# Mutation review of a minibinder against RraB

The target is the ribonuclease E inhibitor RraB from an unclassified Nocardioides, possibly a single domain of it.

Target sequence: MPIERPRPPQRPFDTGHAGDDEQLTQMSEQRHLVTPRRWTHFLFFPDEAVAHAVGAERGVEWQIDVLATPDSSGWTLQLTRDAVQVSALAVKQARADFTVLAQSRGGEYDGWRAWL

Starting binder: MTDKEKFKLILKAFEIAFAKGKISKKESEKEKNELRQMFNTSDNPKGKKMLTKIYMEKVEEYAARQ

Structure prediction before any mutation:
């Protein structure tokens, strides 16, 4: 019975990062992207002083936490903001910004978590 | 066993812990969602290995309660 045909599939999230796209898809399916969330980003540095210095540069806007990694290989800088609308654009922009920030000081961007 | 395989097993272990009454549905979903987010958004193999170690220990602790 040929009735109205399915619409073309919508594009998946397109942040340029497959893991972010997968995560945004899962959160969207669970309706976790509807409300603003507390949002934490993880930056790794080998040197504790560098992690603190980078955090201090962002301390006006972000809550800063610096924690030793469990294997003692370095230090995780956590940058947290409240009430963020987590979106593909926000994720893409944050990854780009924090990757540059981390790499400029010998570190790495290591992902994010939205608090549910 | 790869870190991705461990990740999937840990998610299943949280489901089992809920099914056995060791954690609430809310606690199970919270732990699984946190792990998924951090695992999926990390590009760091060493970080992924640390996450699976941490969350395996967490689920084992929940399973041992009572």
């Amino acid at each position: 019975m040929p009735i109205e045909r399915p619409r073309p599939p919508q594009r998946p999230f397109d942040t340029g990062h497959a893991g972010d796209d997968e995560q945004l898809t899962q959160m969207s399916e669970q309706r976790h992207l509807v409300t603003p969330r507390r949002w934490t980003h993880f930056l790794f540095f080998p040197d504790e002083a560098v992690a603190h210095a980078v955090g201090a540069e962002r301390g006006v806007e972000w809550q800063i936490d610096v924690l030793a990694t469990p294997d003692s290989s370095g230090w995780t800088l956590q940058l947290t903001r409240d009430a963020v609308q987590v979106s593909a654009l926000a994720v893409k922009q944050a990854r780009a910004d924090f990757t540059v920030l981390a790499q400029s000081r010998g570190g790495e961007y290591d992902g994010w978590r939205a608090w549910l | 066993m790869t870190d991705k395989e461990k990740f999937k097993l840990i998610l299943k272990a949280f489901e089992i812990a809920f099914a056995k009454g060791k954690i609430s549905k809310k606690e199970s979903e919270k732990e699984k969602n946190e792990l998924r987010q951090m695992f999926n958004t990390s590009d760091n193999p060493k970080g992924k290995k640390m996450l699976t170690k941490i969350y395996m220990e967490k689920v084992e602790e929940y399973a041992a309660r009572q």

All structures and binding effects described here come from computation rather than experiment.

## Round 1: p.Ala19Lys/p.Thr41Ser

The p.Ala19Lys/p.Thr41Ser mutant is predicted to bind about as well as the starting design. Binder position 19, in helix 1, makes no lasting target contact as either residue. Thr41, in helix 2, packs against target Gln23, Gly111 and Trp112, and hydrogen-bonds to the Trp112 backbone and, through its own backbone, to Arg95.

Serine keeps all of this except the Gln23 packing, so the threonine methyl group seems dispensable here. Elsewhere, binder Asn40 meets target Gly19 and binder Asn44 bonds to target Glu108, without a net gain. The starting design remains the current lead.

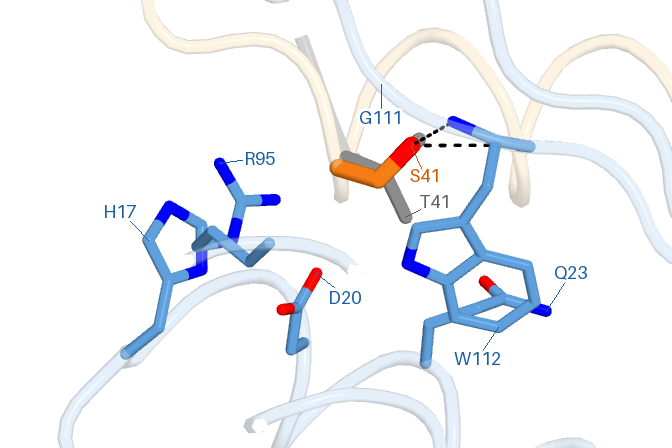
Close-up of p.Thr41Ser near target Gln23, Arg95, Gly111 and Trp112, with the old side chain gray, the new one orange and target residues blue. The close-ups each come from a single predicted structure, whose polar contacts are dashed; the text goes by what most predictions agree on, which may be fewer bonds.

## Round 2: p.Lys30Glu/p.Arg36Thr

When p.Lys30Glu/p.Arg36Thr is applied, predicted binding strengthens. Both positions lie in binder helix 2, and residue 30 has no steady target contact before or after. Arg36 only grazes target Gln23, Gln26 and Gln30, while the shorter threonine grazes Gln23 and Gln26.

These contacts do not explain the gain. The pair makes the binder less positive, which might matter near an acidic surface, but neither mutation is tested alone. Both enter the current lead.

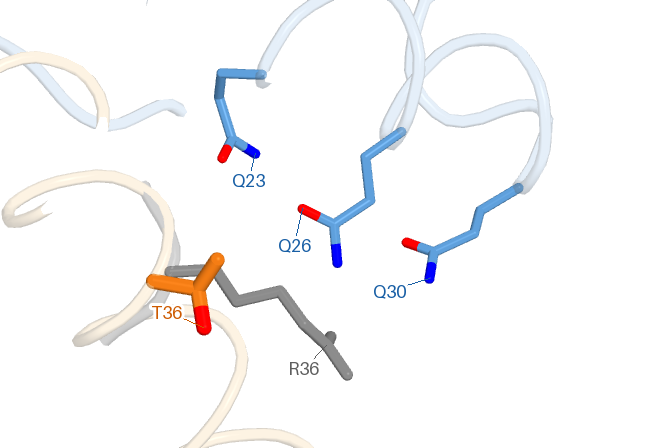
Close-up of p.Arg36Thr beside target Gln23, Gln26 and Gln30.

## Round 3: p.Ser42Thr/p.Lys46Asn

With p.Ser42Thr/p.Lys46Asn, the binder likely ranks below the current lead. Binder Ser42, in the loop after helix 2, packs against and hydrogen-bonds to target Asp110. Threonine keeps the packing and bonds to that residue's backbone. In helix 3, binder Lys46 hydrogen-bonds to target Ser73, whereas asparagine makes no stable contact.

Losing the lysine's reach and charge is a plausible cause, although the added branch at position 42 could contribute. Neither mutation is kept.

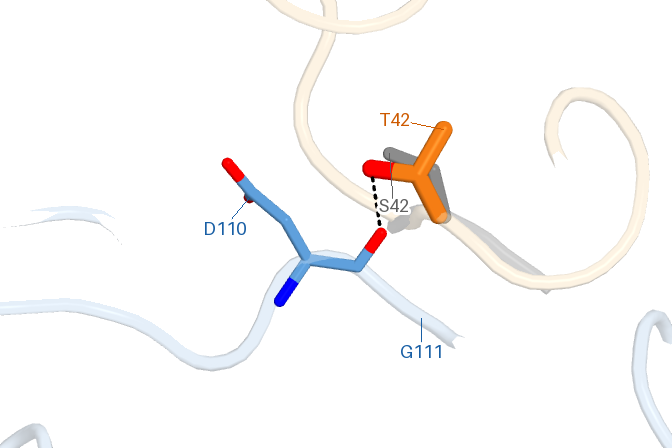
Close-up of p.Ser42Thr next to target Asp110 and Gly111.

## Round 4: p.Asn44Gln/p.Lys46Glu

If you make p.Asn44Gln/p.Lys46Glu, predicted binding drops sharply. In the current lead, the binder's loop residue Asn44 hydrogen-bonds to target Glu108, and binder Lys46 to target Ser73. The variant has no reliable bound arrangement, so its contacts cannot be read.

Glutamine lengthens a side chain that already reaches its partner, and glutamate brings negative charge toward target Asp71. Either could be responsible, and the pair is dropped.

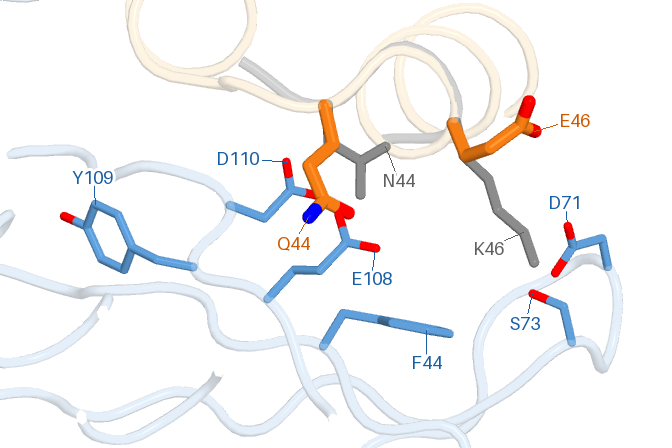
Close-up of p.Asn44Gln/p.Lys46Glu laid onto the earlier design's pose, near target Asp71, Ser73, Glu108 and Asp110.

## Round 5: p.Lys46Val

The binder bearing p.Lys46Val is predicted to underperform the current lead by a wide margin. Valine cannot replace the hydrogen bond from binder Lys46 to target Ser73, and it only brushes target Asp71.

This single mutation shows that position 46 matters in this design. Asparagine, glutamate and valine all lack a long, positive side chain, which suggests that lysine suits this polar, acidic edge of the target. Lys46 stays.

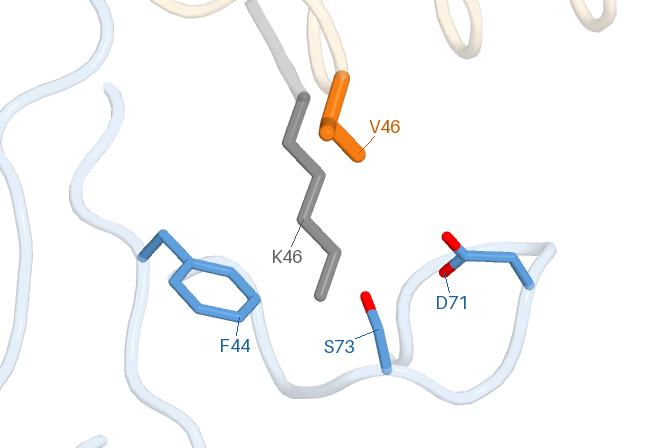
Close-up of p.Lys46Val with target Phe44, Asp71 and Ser73.

## Round 6: p.Gln37Phe/p.Asp43Glu

Carrying p.Gln37Phe/p.Asp43Glu, the binder is expected to interact far more weakly than the current lead. Binder Gln37, in helix 2, rests against target Gln23, Arg113 and Ala114 and hydrogen-bonds to the Ala114 backbone. The binder's loop residue Asp43 packs against and bonds to target His17, and forms a salt bridge with Arg95.

No dependable complex emerges for the variant. A rigid ring may crowd the target strand, while glutamate keeps the charge but may overshoot its partners. The effects cannot be separated, and both mutations are discarded.

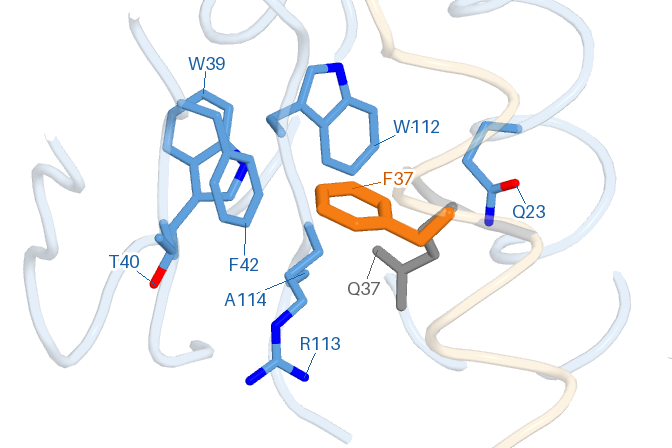
Close-up of p.Gln37Phe overlaid on the earlier design's pose, near target Gln23, Trp112, Arg113 and Ala114.

## Round 7: p.Met38Trp/p.Thr41Gln

The p.Met38Trp/p.Thr41Gln mutant shows greatly diminished binding in the prediction. In helix 2 of the current lead, Met38 lies against target Phe42 and Arg113, and Thr41 sits close to the target backbone at Gly111 and Trp112.

The variant's placement is too uncertain to assign contacts. Both replacements are larger, so crowding is a reasonable inference, consistent with the tolerance of a small serine at position 41. The current lead is unchanged.

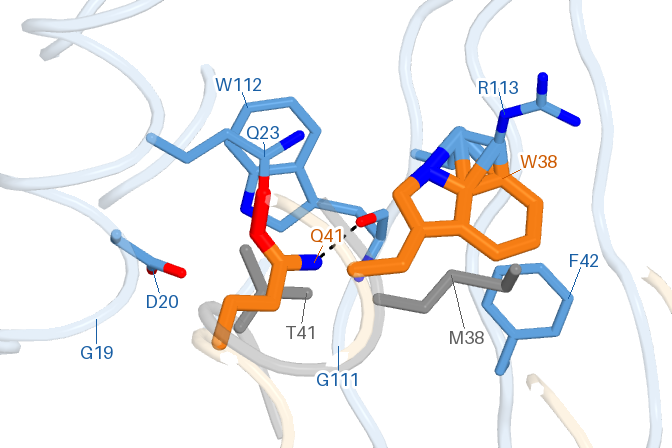
Close-up of p.Met38Trp/p.Thr41Gln with target Gln23, Phe42, Gly111, Trp112 and Arg113.

## Round 8: p.Gly47Arg

When p.Gly47Arg is applied, binding to the target should strengthen. Binder Gly47, in helix 3, scarcely reaches target Asp110. Arginine packs against target Phe42 and Asp110 and hydrogen-bonds to the Asp110 backbone. It appears to fill unused space, offering a long stem to the aromatic ring and a hydrogen-bond donor to the strand.

Nearby, binder Asn44 gains a bond to target Asp110, binder Ser42 loses its hold on that residue, and binder Lys46 loses its bond to target Ser73. That last bond is therefore not essential in every setting. Arg47 joins the current lead.

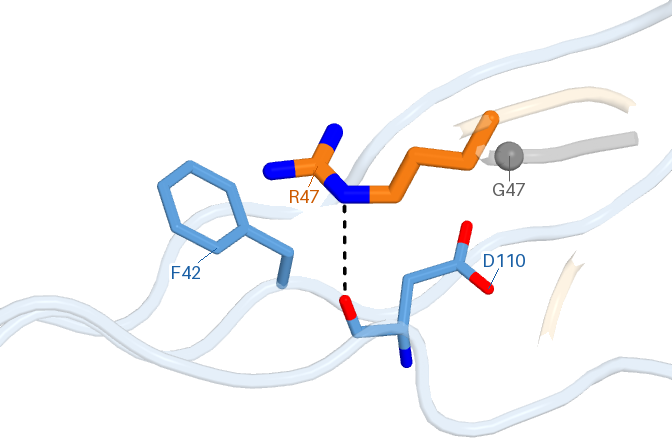
Close-up of p.Gly47Arg with target Phe42 and Asp110.

## Round 9: p.Glu34Ala

With p.Glu34Ala, the binder likely ranks alongside the current lead. Binder Glu34, in helix 2, packs against target Arg113 and forms a salt bridge with it. Alanine makes only glancing contact, while binder Ile54 gains packing against target Pro70.

The salt bridge may be worth little, as is common when water competes for the charges, or the new packing may offset its loss. The current lead keeps Glu34.

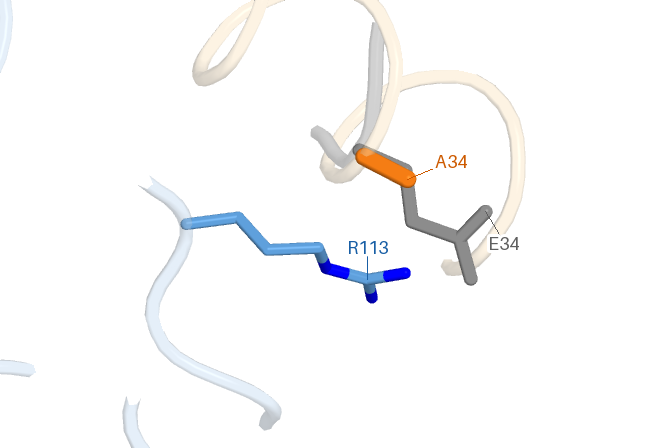
Close-up of p.Glu34Ala opposite target Arg113.

## Round 10: p.Glu34Lys

If you make p.Glu34Lys, computed binding goes down. Lysine still packs against target Arg113, but two positive charges now sit together where there was a salt bridge. Binder Asn33 also trades its packing on target Leu116 for a hydrogen bond to target Gln30.

Since removing the charge is tolerated and reversing it is not, repulsion is the likely cost. The mutation is not adopted.

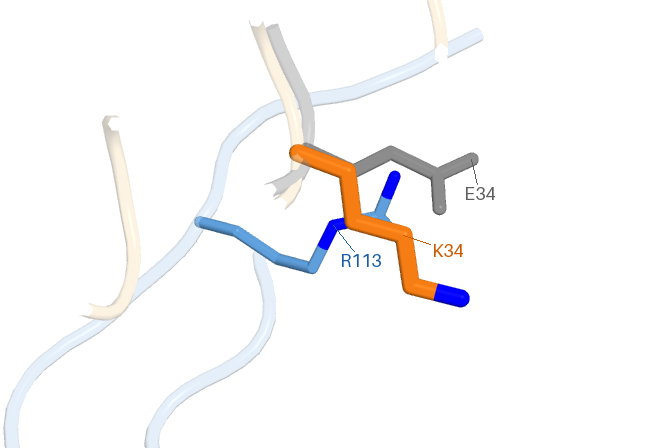
Close-up of p.Glu34Lys opposite target Arg113.

## Round 11: p.Glu34Gln/p.Arg47Lys

The binder bearing p.Glu34Gln/p.Arg47Lys is predicted to fall far short of the current lead, and it settles into no trustworthy pose. Glutamine removes the charge that pairs with target Arg113. Lysine keeps the charge at binder position 47 but lacks arginine's flat, multi-donor tip, which may be needed at target Phe42 and Asp110.

Because alanine is tolerated at position 34, suspicion leans toward Lys47, though neither mutation is isolated. Both are set aside.

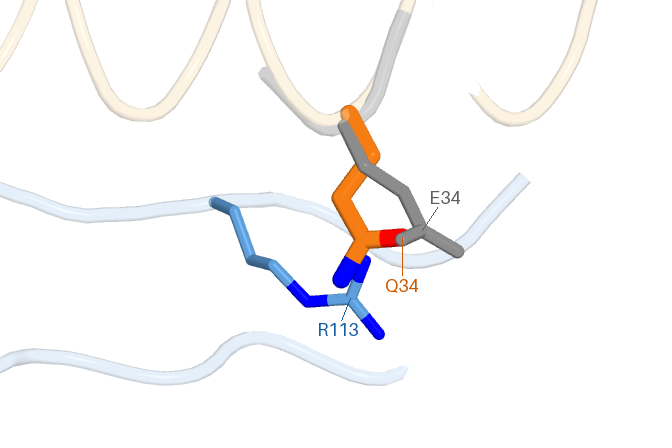
Close-up of p.Glu34Gln placed on the earlier design's pose, beside target Arg113.

## Round 12: p.Gln37Arg/p.Thr41Ser

Carrying p.Gln37Arg/p.Thr41Ser, the binder forms a much weaker modelled interaction than the current lead, and it docks differently. Binder residue 37 leaves target Gln23 and Ala114, packing instead against Phe42 and Arg113 and bonding to the Asp110 backbone. Binder residue 41 loses its bonds to target Arg95 and Trp112 and only skims His17, Arg95, Asp110 and Gly111.

Serine is tolerated in round 1, albeit in another background, so the long, positive Arg37 is the likelier cause of the shift. Neither mutation is carried forward.

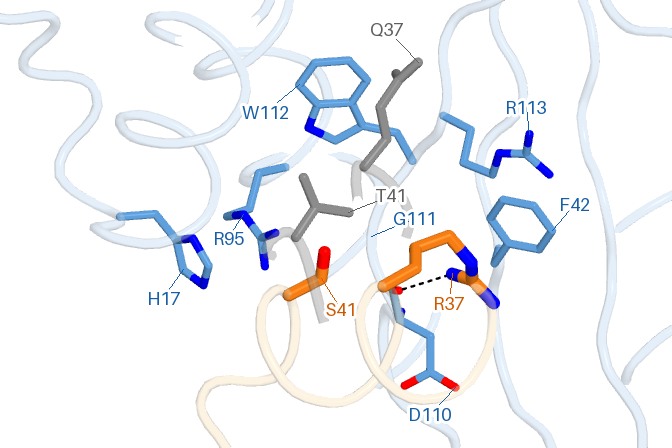
Close-up of p.Gln37Arg/p.Thr41Ser with target Phe42, Arg95, Asp110, Trp112 and Arg113.

## Round 13: p.Met50Lys

The p.Met50Lys mutant has diminished predicted binding. Binder Met50, in helix 3, packs against target Pro70, whereas lysine lies against the neighbouring Asp71 without a salt bridge. Nonpolar contact with the proline ring seems more useful than placing a charge near the acid. Met50 is retained.

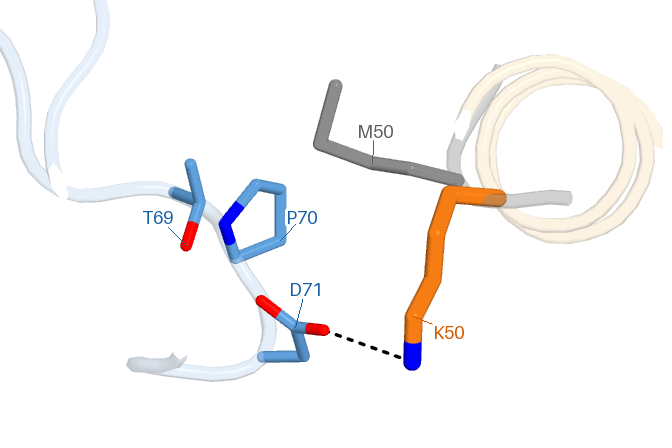
Close-up of p.Met50Lys by target Thr69, Pro70 and Asp71.

## Round 14: p.Thr36Leu/p.Gln37Ile

When p.Thr36Leu/p.Gln37Ile is applied, binding should weaken severely, and no convincing bound pose is found. Binder Thr36 only lightly contacts target Gln23 and Gln26, so leucine would put a larger hydrophobe beside polar groups.

Isoleucine cannot make the bond from binder Gln37 to the target Ala114 backbone, and its branch adds bulk close to the helix. Crowding would fit the phenylalanine and arginine results too, but each comes with a second mutation. The current lead stands.

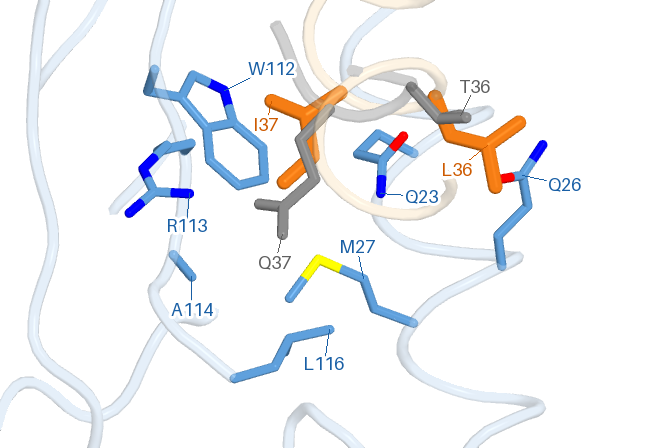
Close-up of p.Thr36Leu/p.Gln37Ile superposed on the earlier design's pose, near target Gln23, Gln26, Arg113 and Ala114.

## Round 15: p.Glu34Ala/p.Gln37Gly

With p.Glu34Ala/p.Gln37Gly, the binder likely ranks above the current lead. Binder Ala34 gives up the salt bridge to target Arg113, and Gly37 only grazes target Gln23 and Trp112. Binder Asn33 takes over the hydrogen bond to the target Ala114 backbone, and binder Asn40 gains packing against target Glu22. Binder Asn44 loses its bonds to target Glu108 and Asp110.

Ala34 alone makes little difference to the same lead, so the gain points to Gly37, at least in combination with it. Removing the side chain may let helix 2 settle more comfortably against the target strand. Both mutations enter the current lead.

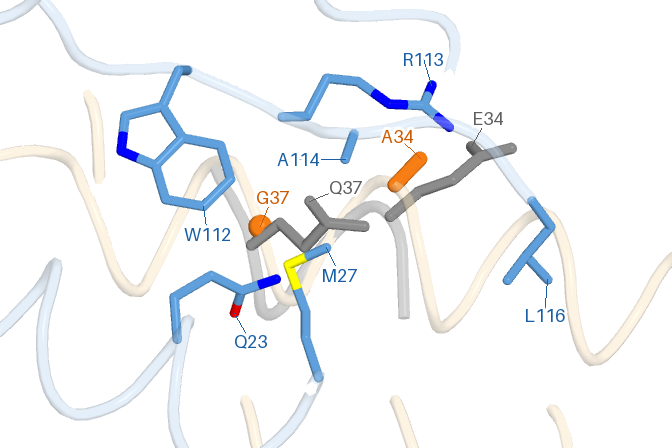
Close-up of p.Glu34Ala/p.Gln37Gly with target Gln23, Trp112, Arg113 and Ala114.

## Round 16: p.Asn33Tyr

If you make p.Asn33Tyr, predicted binding stays about level. Binder Asn33, in helix 2, bonds to the target Ala114 backbone and packs against Leu116. Tyrosine gives up that bond, forms one with target His32, and packs against His32, Ala114, Trp115 and Leu116.

The wider contact may simply balance the lost backbone bond. The current lead keeps Asn33.

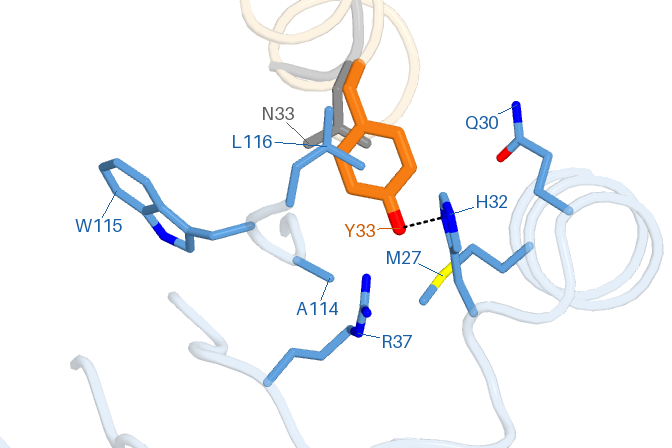
Close-up of p.Asn33Tyr among target His32, Ala114, Trp115 and Leu116.

## The resulting design

The best design is that of round 15, carrying p.Lys30Glu/p.Glu34Ala/p.Arg36Thr/p.Gln37Gly/p.Gly47Arg. It is predicted to bind far better than the starting design, with a confidently modelled interface.

Final sequence: MTDKEKFKLILKAFEIAFAKGKISKKESEEEKNALTGMFNTSDNPKRKKMLTKIYMEKVEEYAARQ

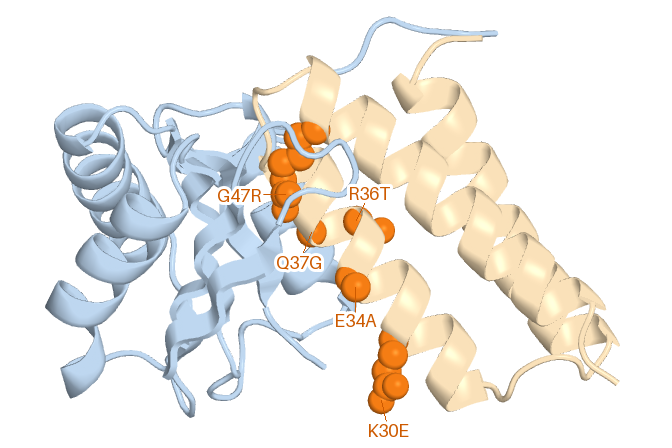
The whole final complex, with the target pale blue, the binder pale orange and the side chains that differ from the start as orange spheres.

## What the target wants from a binder

The predictions favor a close fit along the target strand from Asp110 to Ala114, with hydrogen bonds to its backbone. On the binder, that means a small hydroxyl residue at position 41, also bonded to target Arg95, and arginine at position 47 against target Phe42 and Asp110. Glycine at position 37 is favored together with alanine at 34, and position 33 accepts asparagine or tyrosine beside target Leu116.

Around this core, the favored design keeps binder Met38 against target Phe42 and Arg113, and binder Met50 against target Pro70. Binder Asp43 engages target His17 and Arg95, Asn40 meets target Glu22 and Gln23, and Lys4 forms a salt bridge with target Glu22. Of these, only Met50 is tested on its own. Binder Lys46 is also worth keeping, although its replacements all precede Arg47.

The predictions disfavor lysine at binder position 34, facing target Arg113, and at position 50, as well as valine at position 46. With less certainty, because the evidence comes from paired mutations, they also argue against bulky or branched residues at position 37, larger ones at 38 and 41, and lysine in place of Arg47.